Biochemist: A tryptophan in a loop, next to a run of strands, marks this site on a calcium-binding protein from Streptomyces. The target sequence, possibly a single domain, is MDVAAYGKDYDFYGDDAYSVVKIQRAARLTVKASPNPVKKGKALTVTGGLTRADWNTQKYAGYSGQSVKLQFRKIGTSTYTTVKTVKSASAGALKAAVTASVDGYWRWSYAGNSTTGTVKTAGTYIDVK

The starting 63-residue minibinder is QNFTFTDGGVTFVMRDNTLVVDAVADLSVRRLSDGTLEITYTTPDANGRPVTRTVRLRLRRRR

Predicted starting complex, target first:
Amino acid sequence: MDVAAYGKDYDFYGDDAYSVVKIQRAARLTVKASPNPVKKGKALTVTGGLTRADWNTQKYAGYSGQSVKLQFRKIGTSTYTTVKTVKSASAGALKAAVTASVDGYWRWSYAGNSTTGTVKTAGTYIDVK
Amino acid sequence: QNFTFTDGGVTFVMRDNTLVVDAVADLSVRRLSDGTLEITYTTPDANGRPVTRTVRLRLRRRR
């Protein structure tokens, strides 16, 4: 065959060799939080964008109407907790307001759906004064 | 059950029976008679010209 194969043969394990493999679009998330630093008790705005692969345009396109979790962990801890869940808006836009309490890391977390994969941002640090 | 590979600068993630695919063109995934998954896709080269690539993944049944 004349198909150029640059990859490798791989083994992987499935539950049923007769099942069709499901295909999901890769998703991307961004996060930004401001102001930084922020005074304790004052508002923080956390924004971001949810996009997913568009196999027609070969680009990532905004993905609206999806539930995305805003999560927080205190500095010095490893476990995130969900603070809010928002729906992605036009062009995949995410926005939430929260009250600043202690130093820590904010992120967006998207669980995916049947056609779109899960993705989380890295934590973005906020210094609380 | 989960593994990730990169071929031609494109990332693929296999989660159980689900393949998560980056933004590519002309994606084709088919199961060959021996259970192998054949993934064919197109990405641009440095000059923006399409290059077709093929990767083969062998499915192993788990009891």
């Amino acid at each position: 065959m004349d198909v150029a194969a640059y990859g490798k043969d791989y083994d992987f394990y499935g539950d049923d060799a007769y099942s069709v493999v499901k295909i999901q679009r890769a998703a991307r998330l961004t996060v930004k939080a401001s102001p930084n630093p922020v005074k304790k008790g004052k508002a923080l705005t956390v924004t971001g964008g949810l996009t997913r692969a568009d196999w027609n345009t070969q680009k990532y396109a905004g993905y609206s109407g999806q539930s995305v979790k805003l999560q927080f962990r205190k500095i010095g801890t490893s476990t995130y907790t969900t603070v809010k869940t928002v729906k992605s808006a036009s062009a995949g836009a995410l926005k939430a307001a929260v009250t600043a309490s202690v130093d820590g890391y904010w992120r967006w977390s998207y669980a995916g759906n049947s056609t779109t994969g899960t993705v989380k941002t890295a934590g973005t640090y906020i210094d609380v004064k | 059950q989960n593994f990730t590979f990169t071929d031609g600068g494109v990332t693929f993630v296999m989660r159980d029976n689900t393949l998560v695919v980056d933004a590519v063109a002309d994606l084709s995934v088919r199961r060959l008679s021996d259970g192998t998954l054949e993934i064919t896709y197109t990405t641009p080269d440095a000059n923006g010209r399409p290059v077709t690539r093929t990767v083969r993944l062998r499915l192993r049944r788990r009891r």

Structural biologist: Every structure and change in binding here is computed, not measured. The binder pairs its strands with the target around Tyr10 to Gly14 and Lys22 to Ala26, and reaches that tryptophan, Trp55.

Biochemist: How does the first trial, p.Asp7His in the binder, compare with the starting design?

Structural biologist: It is predicted to outperform it. Asp7, in the first strand, only grazes target Tyr6, and histidine makes no lasting contact, so contacts do not explain the gain. This becomes the parent sequence.

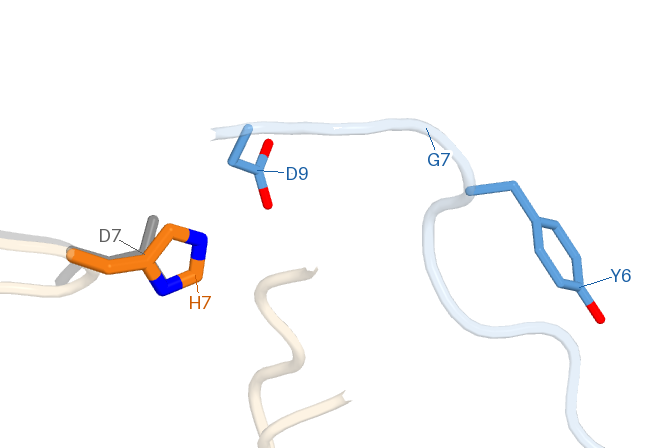
The p.Asp7His edit near target Tyr6, Gly7 and Asp9, with the old side chain gray, the new one orange and target residues blue. Only one of the repeated predictions is pictured each time, with dashes for its possible hydrogen bonds; only those that persist from model to model count as bonds in the text.

Biochemist: Which way does binding move with p.Ala23Pro + p.Val29Ile?

Structural biologist: Downward, in the prediction. Proline keeps alanine's loop contacts with target Ala53, Gln58, Lys59 and Tyr60, and isoleucine, in the fourth strand, still meets target Ile23. Losses appear elsewhere, including binder Arg58's salt bridge to target Asp11. Neither edit can be singled out, and the parent stays.

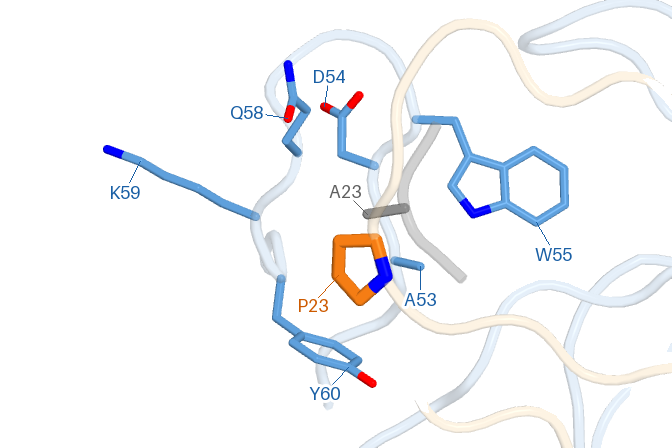
The p.Ala23Pro edit beside target Ala53, Gln58, Lys59 and Tyr60.

Biochemist: Does p.Ala25Glu reduce affinity?

Structural biologist: Yes, predicted affinity falls. Both residues lie against target Gln58 from the fourth strand, so the larger, charged side chain may cost more to accommodate without adding a bond.

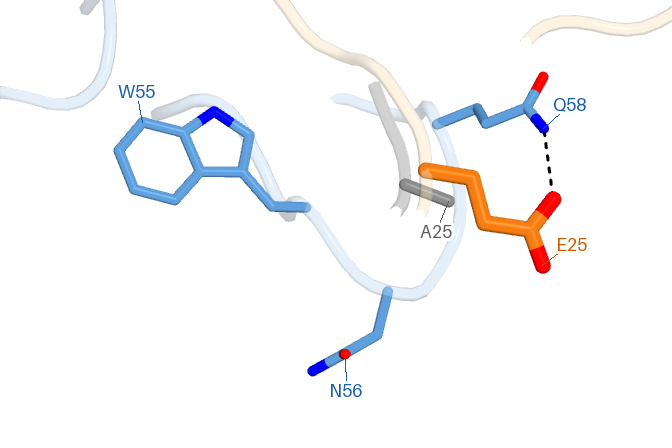
The p.Ala25Glu edit near target Trp55, Asn56 and Gln58.

Biochemist: Does p.Leu19Gln + p.Leu57Val help, hurt or do neither?

Structural biologist: It hurts predicted binding badly, leaving no reliable placement. Leu19, in the third strand, pairs with the backbone of target Lys22 and Gln24 and touches Ile23. Leu57, in the sixth, rests against target Tyr10 and Phe12. Making one polar and the other shorter plausibly weakens hydrophobic packing, though their shares are unknown.

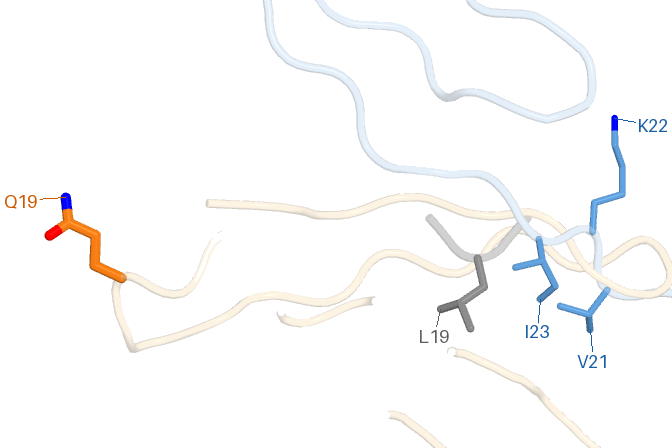
The p.Leu19Gln edit, laid onto the earlier pose, near target Val21, Lys22 and Ile23.

Biochemist: Does the binder attach better after p.Asp22Asn?

Structural biologist: No, it is expected to attach far less well, and its position becomes uncertain. From its loop, Asp22 hydrogen-bonds to target Tyr60 and, through its backbone, to Trp55. Asparagine is nearly the same size, which suggests that the charged carboxylate matters.

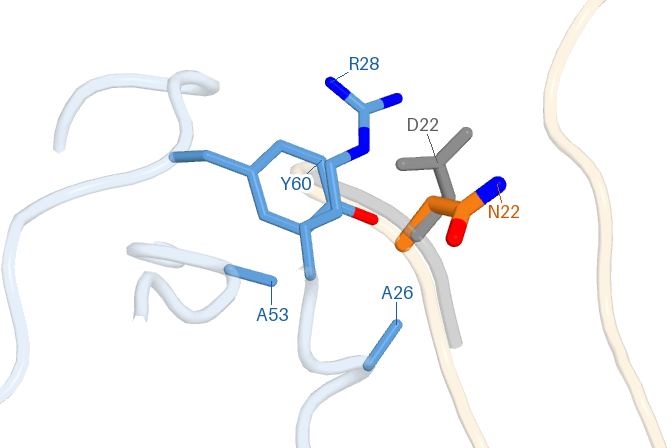
The p.Asp22Asn edit near target Ala26, Arg28, Ala53 and Tyr60.

Biochemist: How does p.Leu27Glu compare with the parent sequence?

Structural biologist: It falls far short in the model, with no dependable docking. Leu27, in the fourth strand, sits against target Trp55. Glutamate probably cannot replace leucine's close, nonpolar fit to that ring.

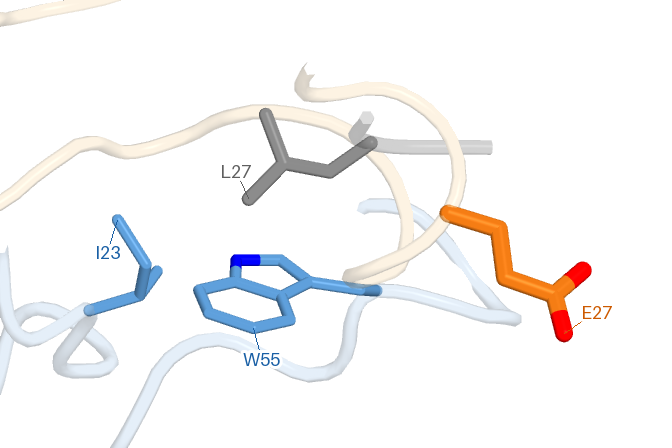
The p.Leu27Glu edit, laid onto the earlier pose, near target Ile23 and Trp55.

Biochemist: Where does p.Leu27Ser + p.Arg62Tyr take binding?

Structural biologist: Sharply downward, by computation, again without a trustworthy arrangement. Serine offers target Trp55 little surface, while the other edit replaces a tail arginine that touches target Tyr13. Losing leucine could be enough, but this trial cannot separate them.

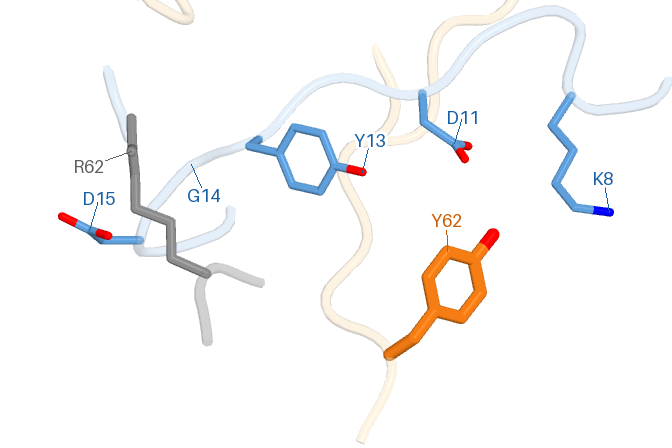
The p.Arg62Tyr edit, laid onto the earlier pose, near target Asp11, Tyr13 and Asp15.

Biochemist: Does p.Gln1Ser + p.Val21Ile lower affinity?

Structural biologist: No, predicted affinity rises. At the binder's tip, serine keeps glutamine's contact with target Phe12 and its bond to the Tyr13 backbone, but no longer packs against Tyr13. In the third strand, isoleucine retains valine's pairing with target Gln24 and Ala26 and its contact with Trp55, adding a backbone hydrogen bond to that tryptophan.

Binder Val24 also gains backbone bonds with target Gln58, and binder Asp26 and Leu27 with Trp55, although some packing is lost elsewhere. The extra carbon may seat this region better, but neither edit is isolated. Both enter the parent sequence.

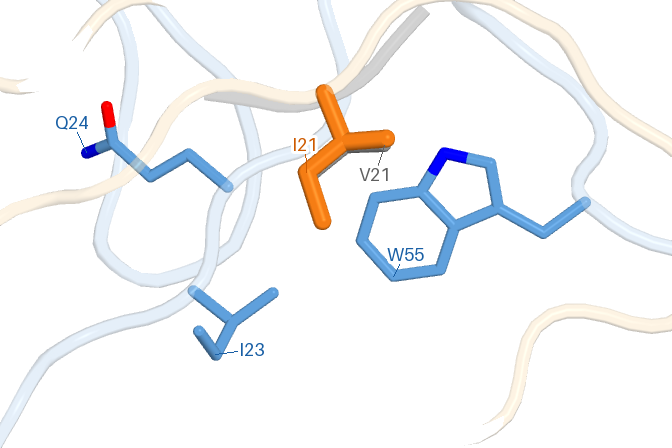
The p.Val21Ile edit near target Ile23, Gln24 and Trp55.

Biochemist: How would you rate p.Arg58Leu + p.Leu59Thr?

Structural biologist: Neutral, as predicted. In the sixth strand, Arg58 pairs with target Tyr10 and Phe12 and forms the Asp11 salt bridge, while Leu59 touches target Phe12 and Tyr18. Neither replacement holds a steady contact. The binder shifts and its Ile21 meets target Ile23, but the contacts leave the tie unexplained. The parent stays.

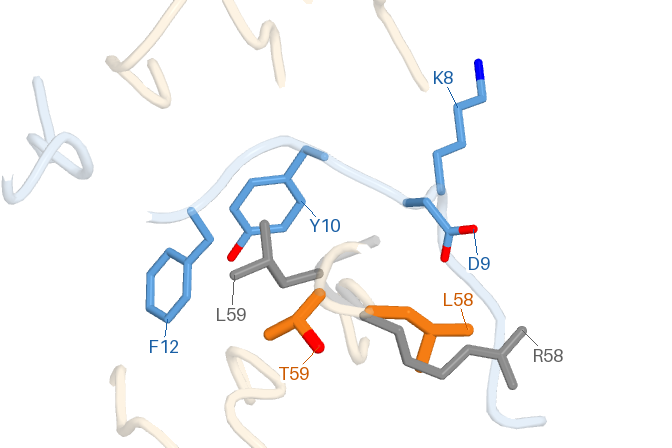
The p.Arg58Leu + p.Leu59Thr edits near target Asp9, Tyr10 and Phe12, with the old binder laid onto the new pose.

Biochemist: Is attachment any better with p.Asp26Asn?

Structural biologist: No, it is modelled about as before. This fourth-strand residue bonds to target Trp55 backbone to backbone, which either side chain allows. Asp26 is retained.

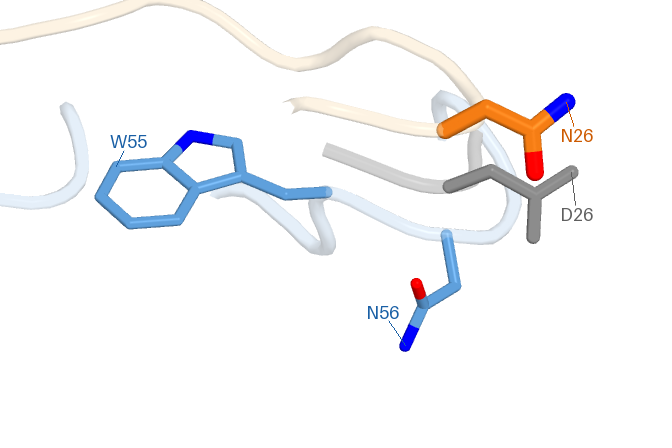
The p.Asp26Asn edit near target Trp55 and Asn56.

Biochemist: How does p.Asp16Asn measure up to the parent?

Structural biologist: The predictions match closely. Neither residue engages the target steadily from this loop, and binder Leu59's new contact with target Ala17 brings no evident benefit. The edit is not kept.

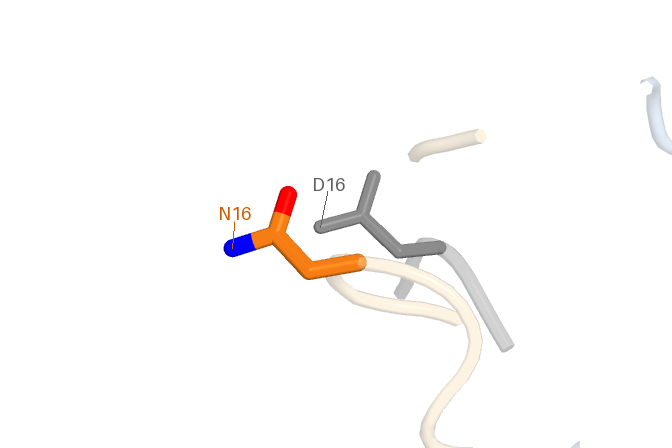
The p.Asp16Asn edit, with no target residue close enough to draw.

Biochemist: Which direction does binding go with p.Leu27Phe?

Structural biologist: Steeply downward in the prediction, with no credible placement. Leu27 in this parent both touches target Trp55 and pairs with its backbone. Phenylalanine is hydrophobic too, but bulkier and flat. Alongside glutamate and serine, it suggests a need for leucine's shape as well as its nonpolar character.

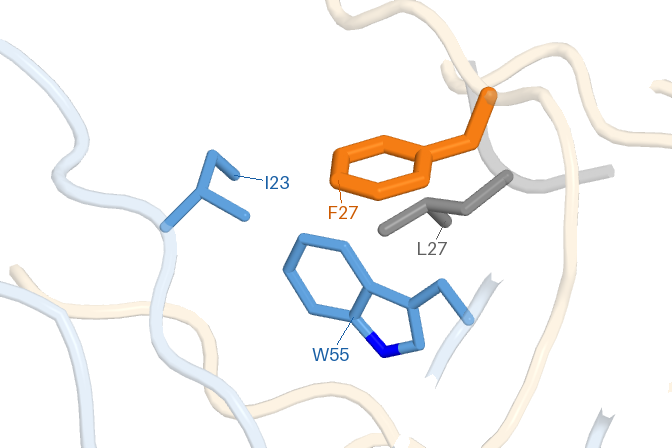
The p.Leu27Phe edit near target Ile23 and Trp55.

Biochemist: Does p.Pro44Arg weaken affinity?

Structural biologist: No, computed affinity increases. Proline, in the fifth strand, rests against target Gln58, whereas arginine hydrogen-bonds to it through the backbone. Proline lacks an amide hydrogen, so the gain may owe more to the backbone than to charge. Binder Thr43 now touches Gln58, and binder Val24 gains backbone bonds with target Asp54 and Asn56, though Leu27 loses its own with Trp55. Arg44 joins the parent sequence.

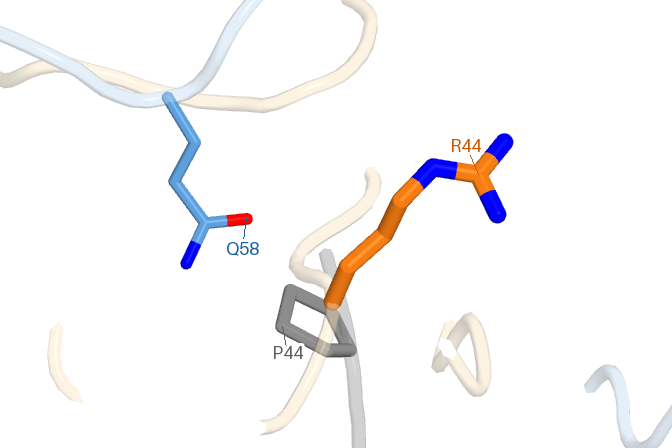
The p.Pro44Arg edit beside target Gln58.

Biochemist: Is p.Asp22Leu + p.Val55Gln helpful, harmful or neutral?

Structural biologist: Very harmful to predicted binding. Leucine touches target Ala26 in place of aspartate's bonds to Trp55 and Tyr60. In the sixth strand, valine's faint contact with target Lys8 disappears. The binder shifts, its Asn17 bonding to target Ser19 instead of Lys22. The earlier asparagine result makes losing Asp22 the likelier cause, without clearing the other edit.

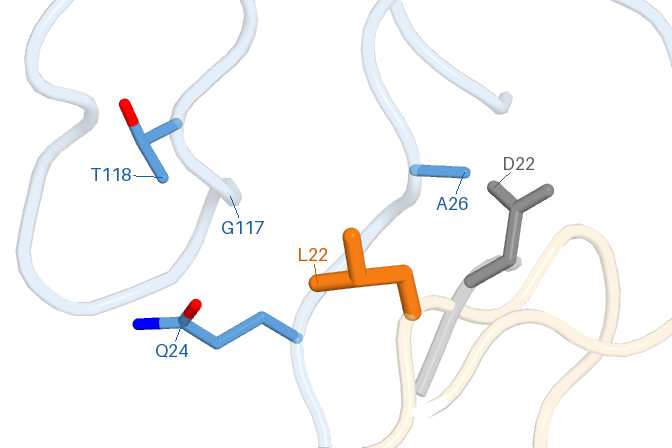
The p.Asp22Leu edit near target Gln24, Ala26 and Thr118, with the old binder laid onto the new pose.

Biochemist: Does p.Val20Thr improve attachment?

Structural biologist: No, the prediction is about the same. Threonine keeps valine's third-strand contacts with target Gln24 and Ala26 and adds a hydrogen bond to Gln24. That bond may merely repay the cost of taking a hydroxyl out of water. Valine stays.

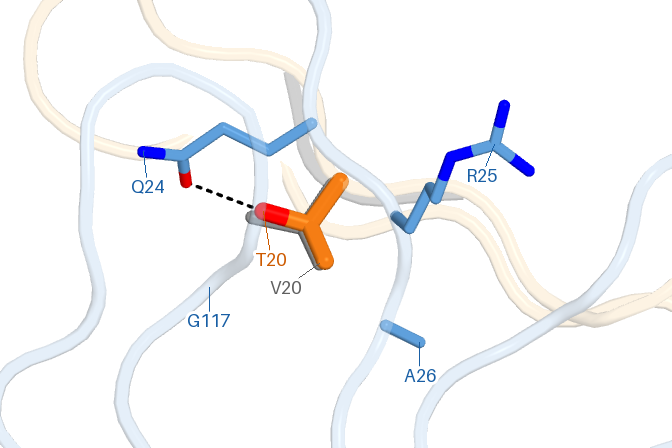
The p.Val20Thr edit near target Gln24, Arg25 and Ala26.

Biochemist: How does p.Ala23Pro + p.Asp34Arg compare?

Structural biologist: It is predicted to match the parent closely, and is not adopted. Proline again preserves alanine's contacts, and arginine reaches target Tyr18 from a loop where aspartate had no steady partner. The earlier loss with proline might therefore reflect p.Val29Ile, but the parent has changed since.

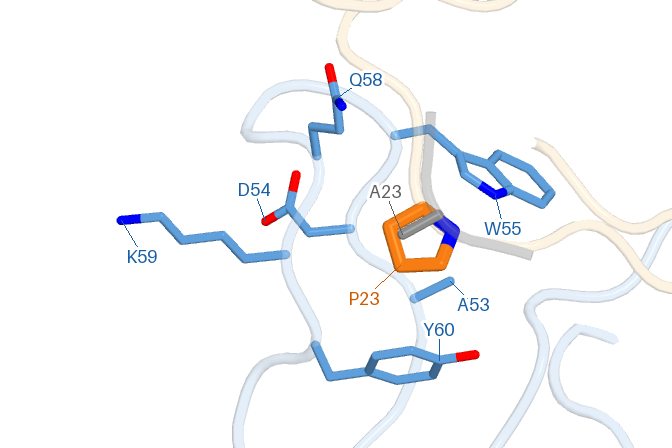
The p.Ala23Pro edit near target Ala53, Trp55, Gln58 and Tyr60.

Biochemist: Which way does p.Val20Thr + p.Ala23Pro move binding?

Structural biologist: Nowhere; the prediction stays flat. Threonine touches target Ala26 but now neither touches nor bonds to Gln24, and proline keeps alanine's partners. Both positions appear to tolerate these small side chains, and the parent stands.

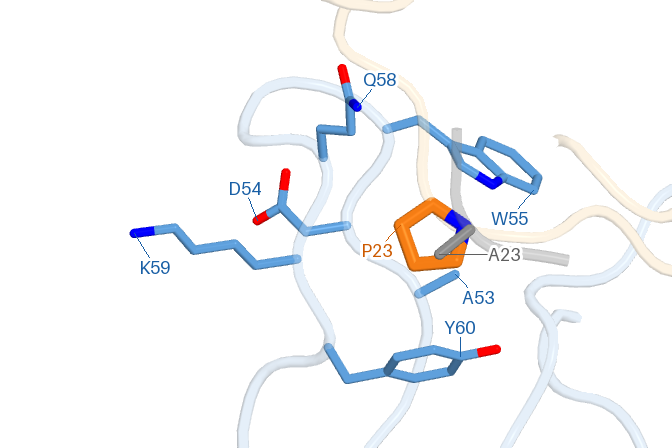
The p.Ala23Pro edit beside target Ala53, Gln58, Lys59 and Tyr60.

Biochemist: Which design is best overall?

Structural biologist: The one carrying p.Gln1Ser + p.Asp7His + p.Val21Ile + p.Pro44Arg, predicted to bind far better than the start, with a confidently modelled interface. Its sequence is SNFTFTHGGVTFVMRDNTLVIDAVADLSVRRLSDGTLEITYTTRDANGRPVTRTVRLRLRRRR

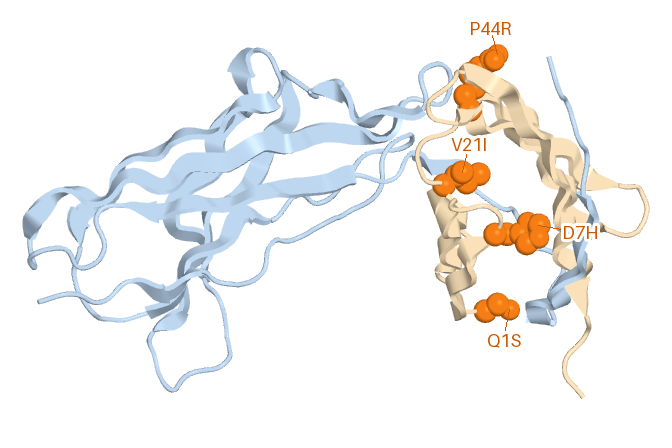
The final complex, with the target pale blue, the binder pale orange and side chains that differ from the start as orange spheres.

Biochemist: What does this target want from a binder?

Structural biologist: The predictions favor backbone pairing along target Tyr6 to Gly14 and Lys22 to Ala26, with a close fit around Trp55. On the binder, they favor leucine at 27 against that ring, aspartate at 22 for target Tyr60, and a backbone at 44 able to bond to target Gln58, as arginine's does. They also favor histidine at 7, isoleucine at 21 together with serine at 1, and keeping the leucines at 19 and 57, although those pairs are only tested jointly.

Binder positions 16, 20, 23 and 26 appear more forgiving. The predictions argue against glutamate at 25, losing the carboxylate at 22, and charged, small polar or aromatic replacements for Leu27.